Biochemist: The target is a bacterial iron-binding zinc finger CDGSH type domain-containing protein.

Its sequence is: MGKTKEYSNGETTIVWEADKCIHSAICVKGLPDVFQPKDRPWIKIDAAPTEALVNQVKQCPSGALSYYMNDASDASSEVLETKVEVMENGPLLVYGTLQVTHKDGKQETKNKTTAFCRCGASHNKPYCDGTHVKNDFRG

The starting minibinder is: SEFLEFFRPRFERAKRASPLQQIFIFGIMAEDLDDAEDSELRELRRIAERRIRRSGDRFYRENARDFRREVEEVLRRRAQ

Modelled complex:
Amino acid sequence: MGKTKEYSNGETTIVWEADKCIHSAICVKGLPDVFQPKDRPWIKIDAAPTEALVNQVKQCPSGALSYYMNDASDASSEVLETKVEVMENGPLLVYGTLQVTHKDGKQETKNKTTAFCRCGASHNKPYCDGTHVKNDFRG
Amino acid sequence: SEFLEFFRPRFERAKRASPLQQIFIFGIMAEDLDDAEDSELRELRRIAERRIRRSGDRFYRENARDFRREVEEVLRRRAQ
């Protein structure tokens, strides 16, 4: 069902998952030179420095936009660490491919970046659906 | 079809959306058109045409026309 697309430069990759989007337009408002919905591709990854791209992508309320750094690689003899980022007033972002086991024992695979609810009010628990923005969640 | 059900709620959401959100919704819907079959594209064109005729919102109509144009462009490219 969902469509996942990636937009890369030499340093970072933005991941777009259209089915997660709630159409808040926060990305377009924040970096209008980068996020141009009428253009193809609609994400101009070279139009802003990496820090700006990452900061803006982190503000996506549903996690429809996420990112990873292109130079992340495993040490061949080391245990792969899992990167987790806690968004100010927002979800918990977990990077990488996840096996999520629900309390009933069902498993699902989540790829790239997964946003978990921290506000407690998501209608798609355990995942973020943007409710933290509507509820003015603080954390 | 299941692919068309991605688009139907977005046409509805745009009816209640601000002008910027309308640009966003219609614009990014078109990003996914390359994954559609020709029959789905023809149905999307019919849906857009109906929304253009029925809407009293000038901005909605303009964005729906832009979306229809993108659908027609994909069909045109495939016919070559």

Structural biologist: All structures and binding changes here are computed predictions, unconfirmed by measurement.

Biochemist: Binder Leu20, in helix 2, rests against target Ala25 and Lys29. How does L20Y compare with our starting baseline?

Structural biologist: It probably underperforms. Tyrosine keeps Lys29 but loses Ala25, suggesting the ring fits less snugly.

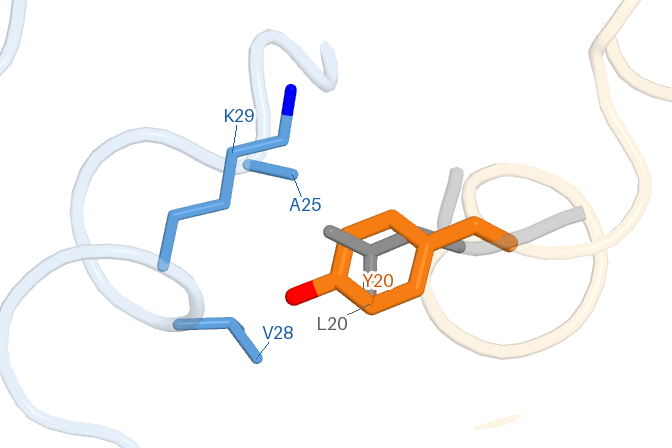
L20Y near target Ala25, Val28 and Lys29, with the old side chain gray, the new orange and target residues blue. These views use one predicted model apiece and draw its polar contacts as dashes; the text goes by what most predictions agree on, which may be fewer bonds.

Biochemist: Ile28 in helix 2 touches target Trp16, Pro37 and Trp42; in helix 4, Asn63 hydrogen-bonds to target Lys38 and Glu70 pairs with target Arg40. Is I28Q with N63E and E70D favorable?

Structural biologist: Unfavorable, by prediction. Gln28 hydrogen-bonds to Trp16 but loses Pro37, Glu63 pairs with Lys38, and Asp70 loses Arg40. A polar group among aromatics or the shorter acid could be responsible.

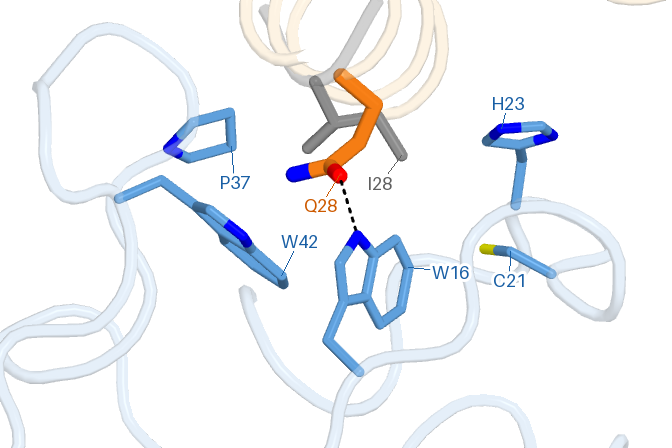
I28Q near target Trp16, Pro37 and Trp42.

Biochemist: In helix 1, Phe3 has no steady contact and Arg13 hydrogen-bonds to target His23; in helix 2, Gly27's backbone bonds to target Arg40. Should F3G, R13S and G27W improve things?

Structural biologist: No, expect a large decline. No reliable pose emerges. Tryptophan might crowd the interface, but the swaps cannot be separated.

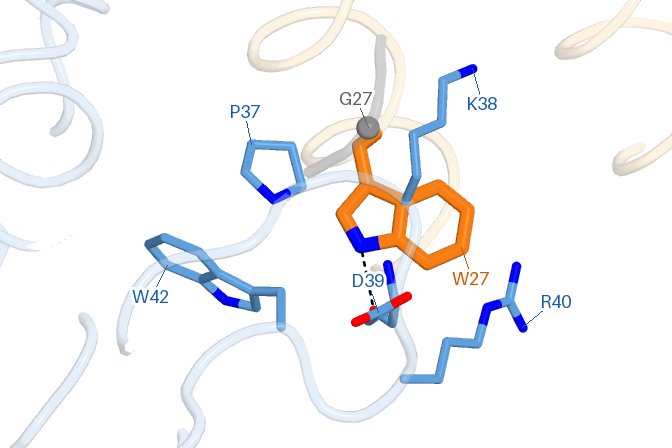
G27W near target Pro37, Arg40 and Trp42.

Biochemist: Glu31 in helix 2 forms salt bridges with target Lys5 and Arg40, hydrogen-bonds to Tyr7 and touches Trp42. Is weaker binding expected with E31D?

Structural biologist: No, better binding is predicted, so this becomes the baseline. Aspartate keeps Lys5 and Trp42 but loses Arg40 and Tyr7. The contacts don't explain the gain.

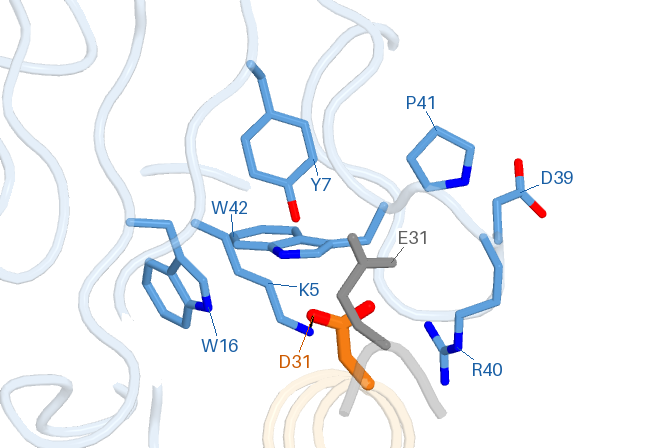
E31D near target Lys5, Tyr7, Arg40 and Trp42.

Biochemist: Does R13G hurt, given that Arg13 lies against target His23 and bonds to it?

Structural biologist: Yes, it hurts predicted binding. Glycine loses those contacts, and a new bond from binder Arg10 to His23 apparently cannot compensate. Glycine may also loosen the helix.

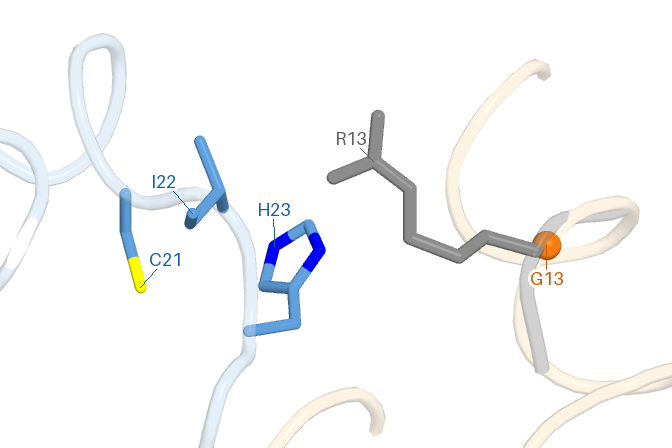
R13G near target Cys21, Ile22 and His23.

Biochemist: Phe3 now touches target Met1. In helix 2, Ile23 meets target Lys38, and Phe24 covers target Cys21, His23, Ala25, Cys27, Val28, Pro37 and Trp42. How does a design with F3M, I23T and F24L compare?

Structural biologist: It probably outperforms the baseline, and replaces it. Met3 grazes Met1, Thr23 adds Pro37, and Leu24 keeps only His23, Ala25 and Pro37. Smaller side chains may seat the helix better, though no single swap can be credited.

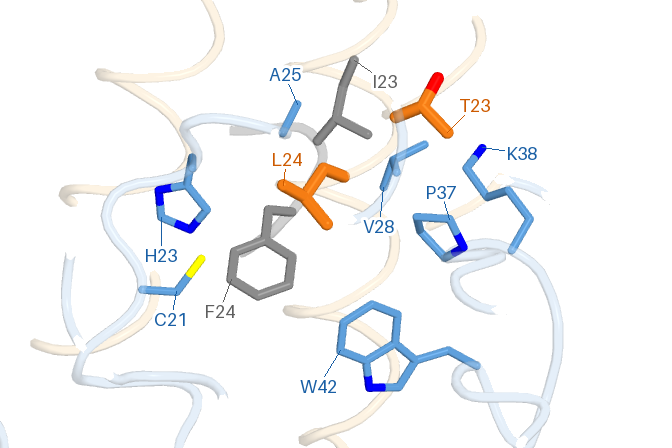
F24L and I23T near target His23, Ala25, Pro37 and Lys38.

Biochemist: Arg13 now contacts target Ile22 and His23; Leu20, target Ala25, Val28 and Lys29; and Ile28, target Trp16, Cys21 and Trp42. Are R13V, L20M and I28K favorable together?

Structural biologist: Strongly unfavorable in the prediction, with no dependable placement. Burying lysine between tryptophans is one plausible cost.

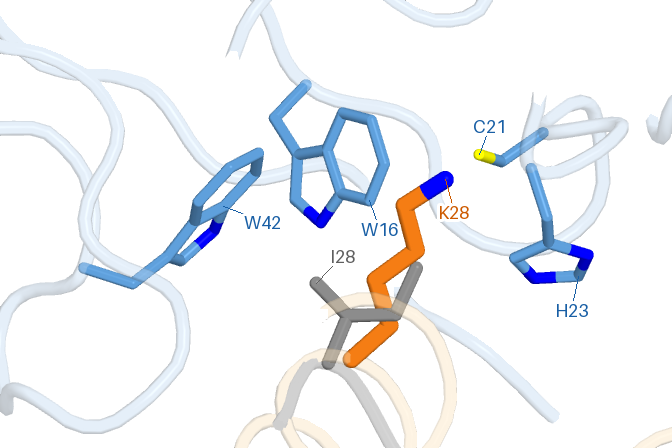
I28K, overlaid on the earlier design's pose, near target Trp16, Cys21 and Trp42.

Biochemist: Asp32 in helix 2 pairs with target Lys5, while Glu5 in helix 1 and Glu72 in helix 4 lack steady contacts. Should we expect improvement from E5N, D32E and E72I?

Structural biologist: No, expect no meaningful change; the baseline stays. Glu32 keeps the salt bridge and the others remain unengaged, so either acid seems to serve.

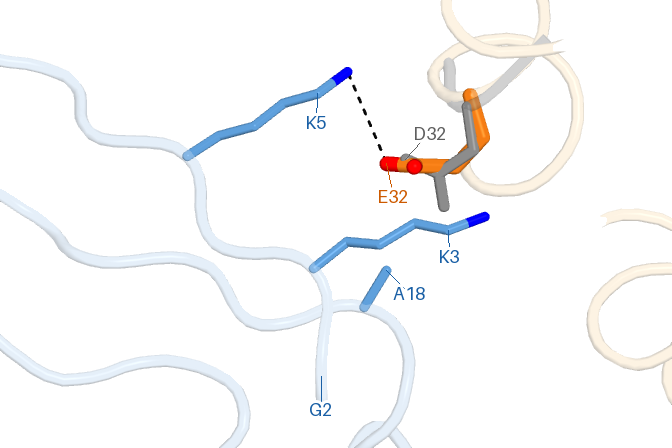
D32E near target Lys3, Lys5 and Ala18.

Biochemist: Glu2 in helix 1 touches target Met1. Is the E2H design predicted to bind less well?

Structural biologist: No, comparable binding is expected, and Glu2 stays. Histidine only brushes Met1, suggesting that contact matters little.

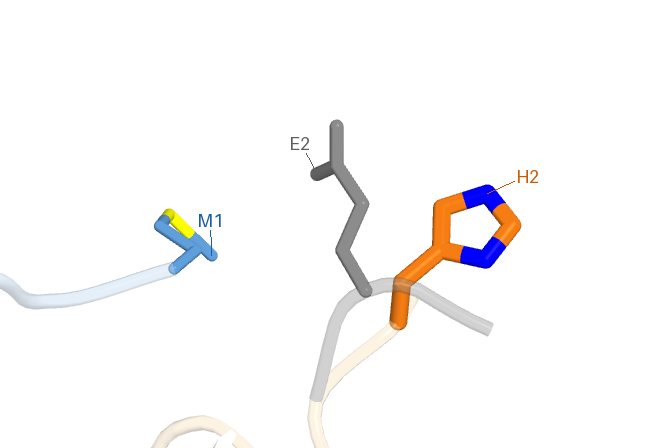
E2H near target Met1.

Biochemist: Along helix 2, Thr23 meets target Pro37 and Lys38, Ile25 meets target His23, and Asp31 holds target Lys5 and Trp42. Do T23F, I25H and D31W hurt?

Structural biologist: Yes, predicted binding suffers greatly. The binder's placement is uncertain, so crowding and the missing acid are only possible causes.

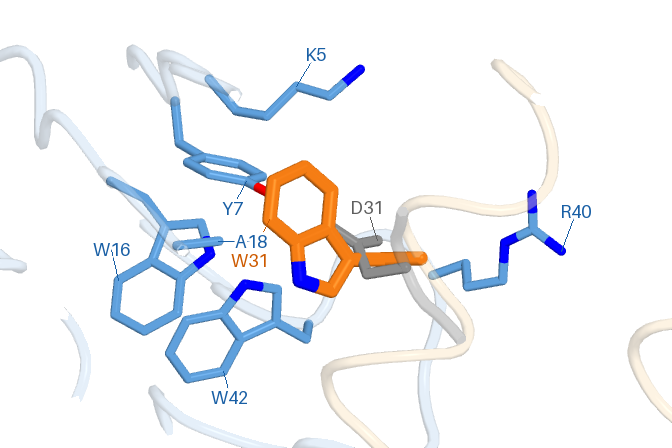
D31W near target Lys5, Tyr7 and Trp42.

Biochemist: Leu24 touches target His23, Ala25 and Pro37, Asp31 pairs with target Lys5, and Asp66 in helix 4 with target Lys38. How does combining L24A, D31P and D66L compare?

Structural biologist: It probably falls far below the baseline, and no trustworthy complex emerges. Proline may distort helix 2, while the design also sheds acids and nonpolar surface.

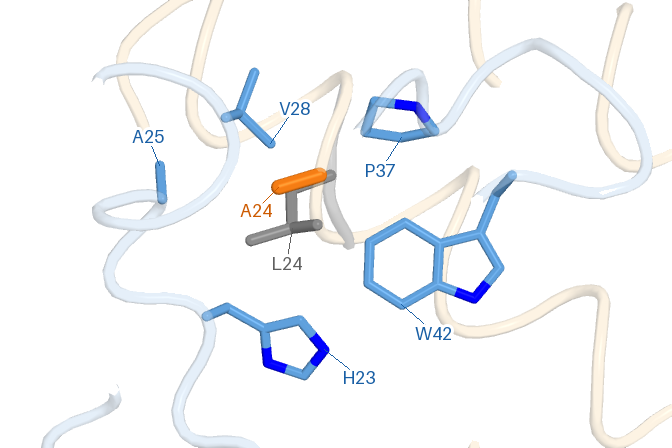
L24A near target His23, Ala25 and Pro37.

Biochemist: Phe6 in helix 1 touches target Ala18 and Asp19, while Asp32 and Asn63 engage target Lys5 and Lys38, respectively. Is F6I with D32I and N63A favorable?

Structural biologist: Very unfavorable, as modelled. Ile6 trades Ala18 for target Lys3, Ile32 touches Lys5 without a salt bridge, and Ala63 releases Lys38. Losing those polar partnerships probably outweighs binder Arg10's new bonds to the target backbone.

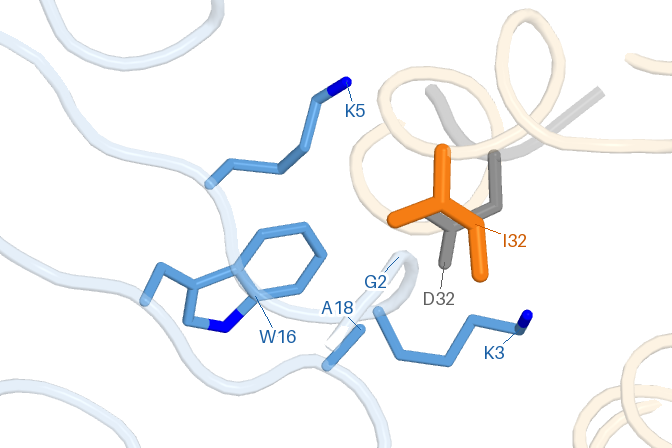
D32I near target Lys3, Lys5 and Ala18.

Biochemist: Ile28 sits against the target tryptophans, Asp31 pairs with target Lys5, and Glu70 with target Arg40. If we introduce I28Y, D31Q and E70D, is binding expected to improve?

Structural biologist: No, expect a steep decline. Tyr28 adds target His23 and Pro37, and Gln31 bonds to the target backbone, but both salt bridges disappear. Binder Arg77 also approaches Arg40, so poorer charge pairing may outweigh the extra packing.

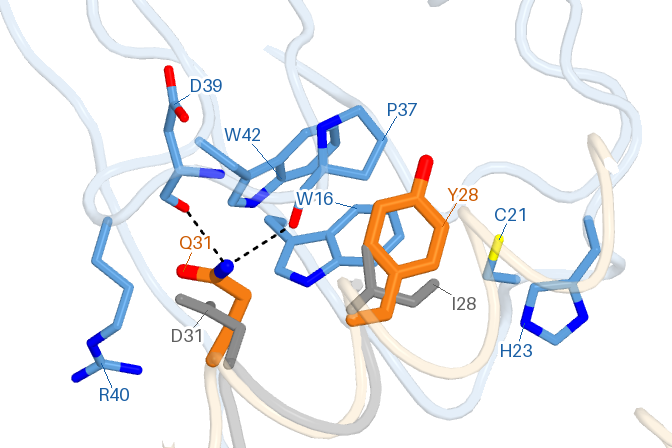
I28Y and D31Q near target Trp16, Pro37, Asp39 and Trp42.

Biochemist: Arg13 contacts target Ile22 and His23, while Asp32 and Glu70 pair with target Lys5 and Arg40. Is weaker binding expected from R13V, D32K and E70S?

Structural biologist: Yes, much weaker binding is predicted. Val13 only skims His23, both bridges vanish, and binder Asn63 and Asp66 lose their links to target Lys38. Lys32 may be repelled by nearby target lysines.

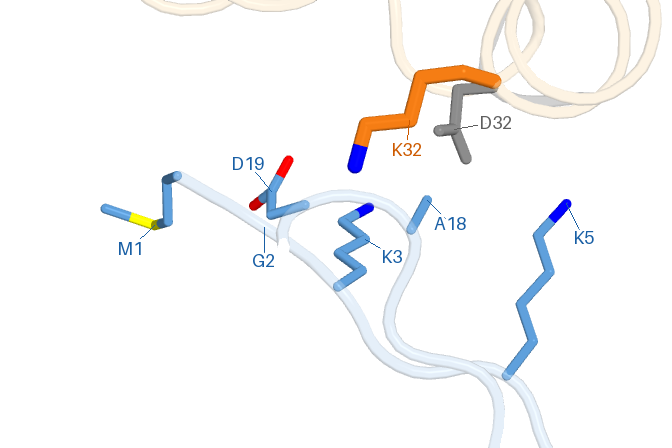
D32K near target Lys3, Lys5 and Asp19.

Biochemist: Ser18, in a binder loop, has no lasting target contact. Does S18T hurt?

Structural biologist: No, predicted binding is essentially unchanged, probably because threonine makes no steady contact either. The baseline stays.

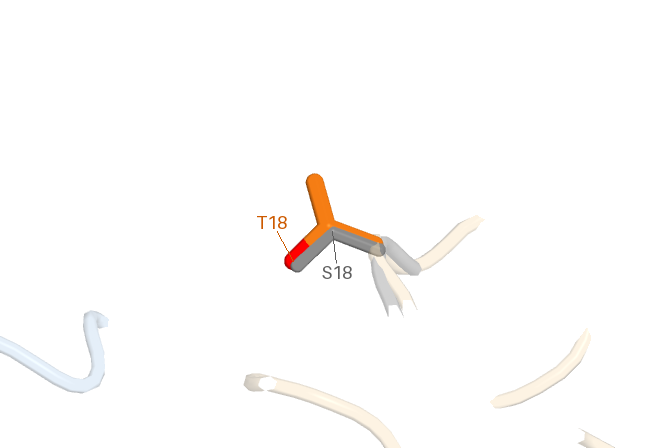
S18T, with no target residue close enough to draw.

Biochemist: How does D32Y alone compare, given Asp32's salt bridge to target Lys5?

Structural biologist: It probably underperforms by a wide margin. Tyrosine lies against target Lys3, Lys5 and Ala18, and hydrogen-bonds to Trp16 and the Lys3 backbone, yet these contacts apparently cannot replace the charge.

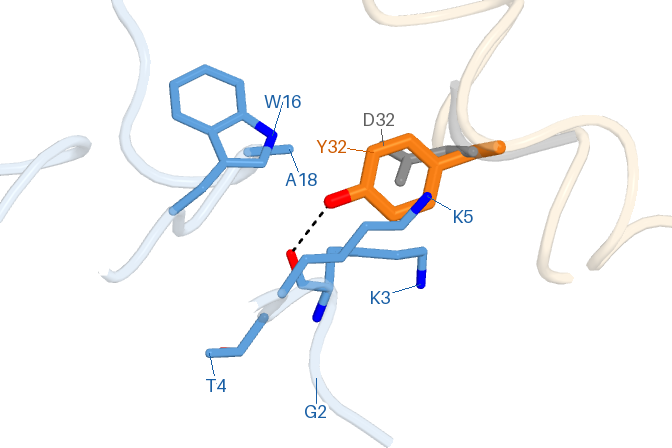
D32Y near target Lys3, Lys5, Trp16 and Ala18.

Biochemist: Which design comes out best?

Structural biologist: The one carrying F3M, I23T, F24L and E31D, predicted to bind far better than the start, with a confidently modelled interface.

Its sequence is: SEMLEFFRPRFERAKRASPLQQTLIFGIMADDLDDAEDSELRELRRIAERRIRRSGDRFYRENARDFRREVEEVLRRRAQ

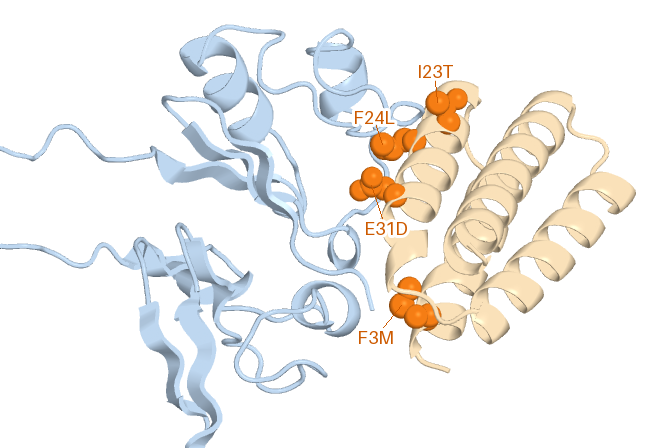
The final complex, with the target pale blue, the binder pale orange and side chains changed from the start as orange spheres.

Biochemist: What does this target want from a binder?

Structural biologist: The predictions favor acids facing its basic residues. Opposite target Lys5, that means aspartate over glutamate at binder position 31, and either acid at 32. Binder Asn63 and Asp66 meet target Lys38, and Glu70 reaches target Arg40, though none is changed alone.

They also favor moderately sized nonpolar side chains on helix 2: Leu20 and Leu24 around target Ala25, and Ile28 against target Trp16 and Trp42. Binder Arg13 suits target His23, while the small Thr23 and Gly27 sit by target Pro37 to Arg40.

They disfavor tyrosine at binder position 20, glycine at 13 and losing the acid at 32. Bulk at 27, polar residues at 28 and nonacidic residues at 31 also look risky, though that evidence comes from combined swaps. Extra contacts alone do not ensure better predicted binding.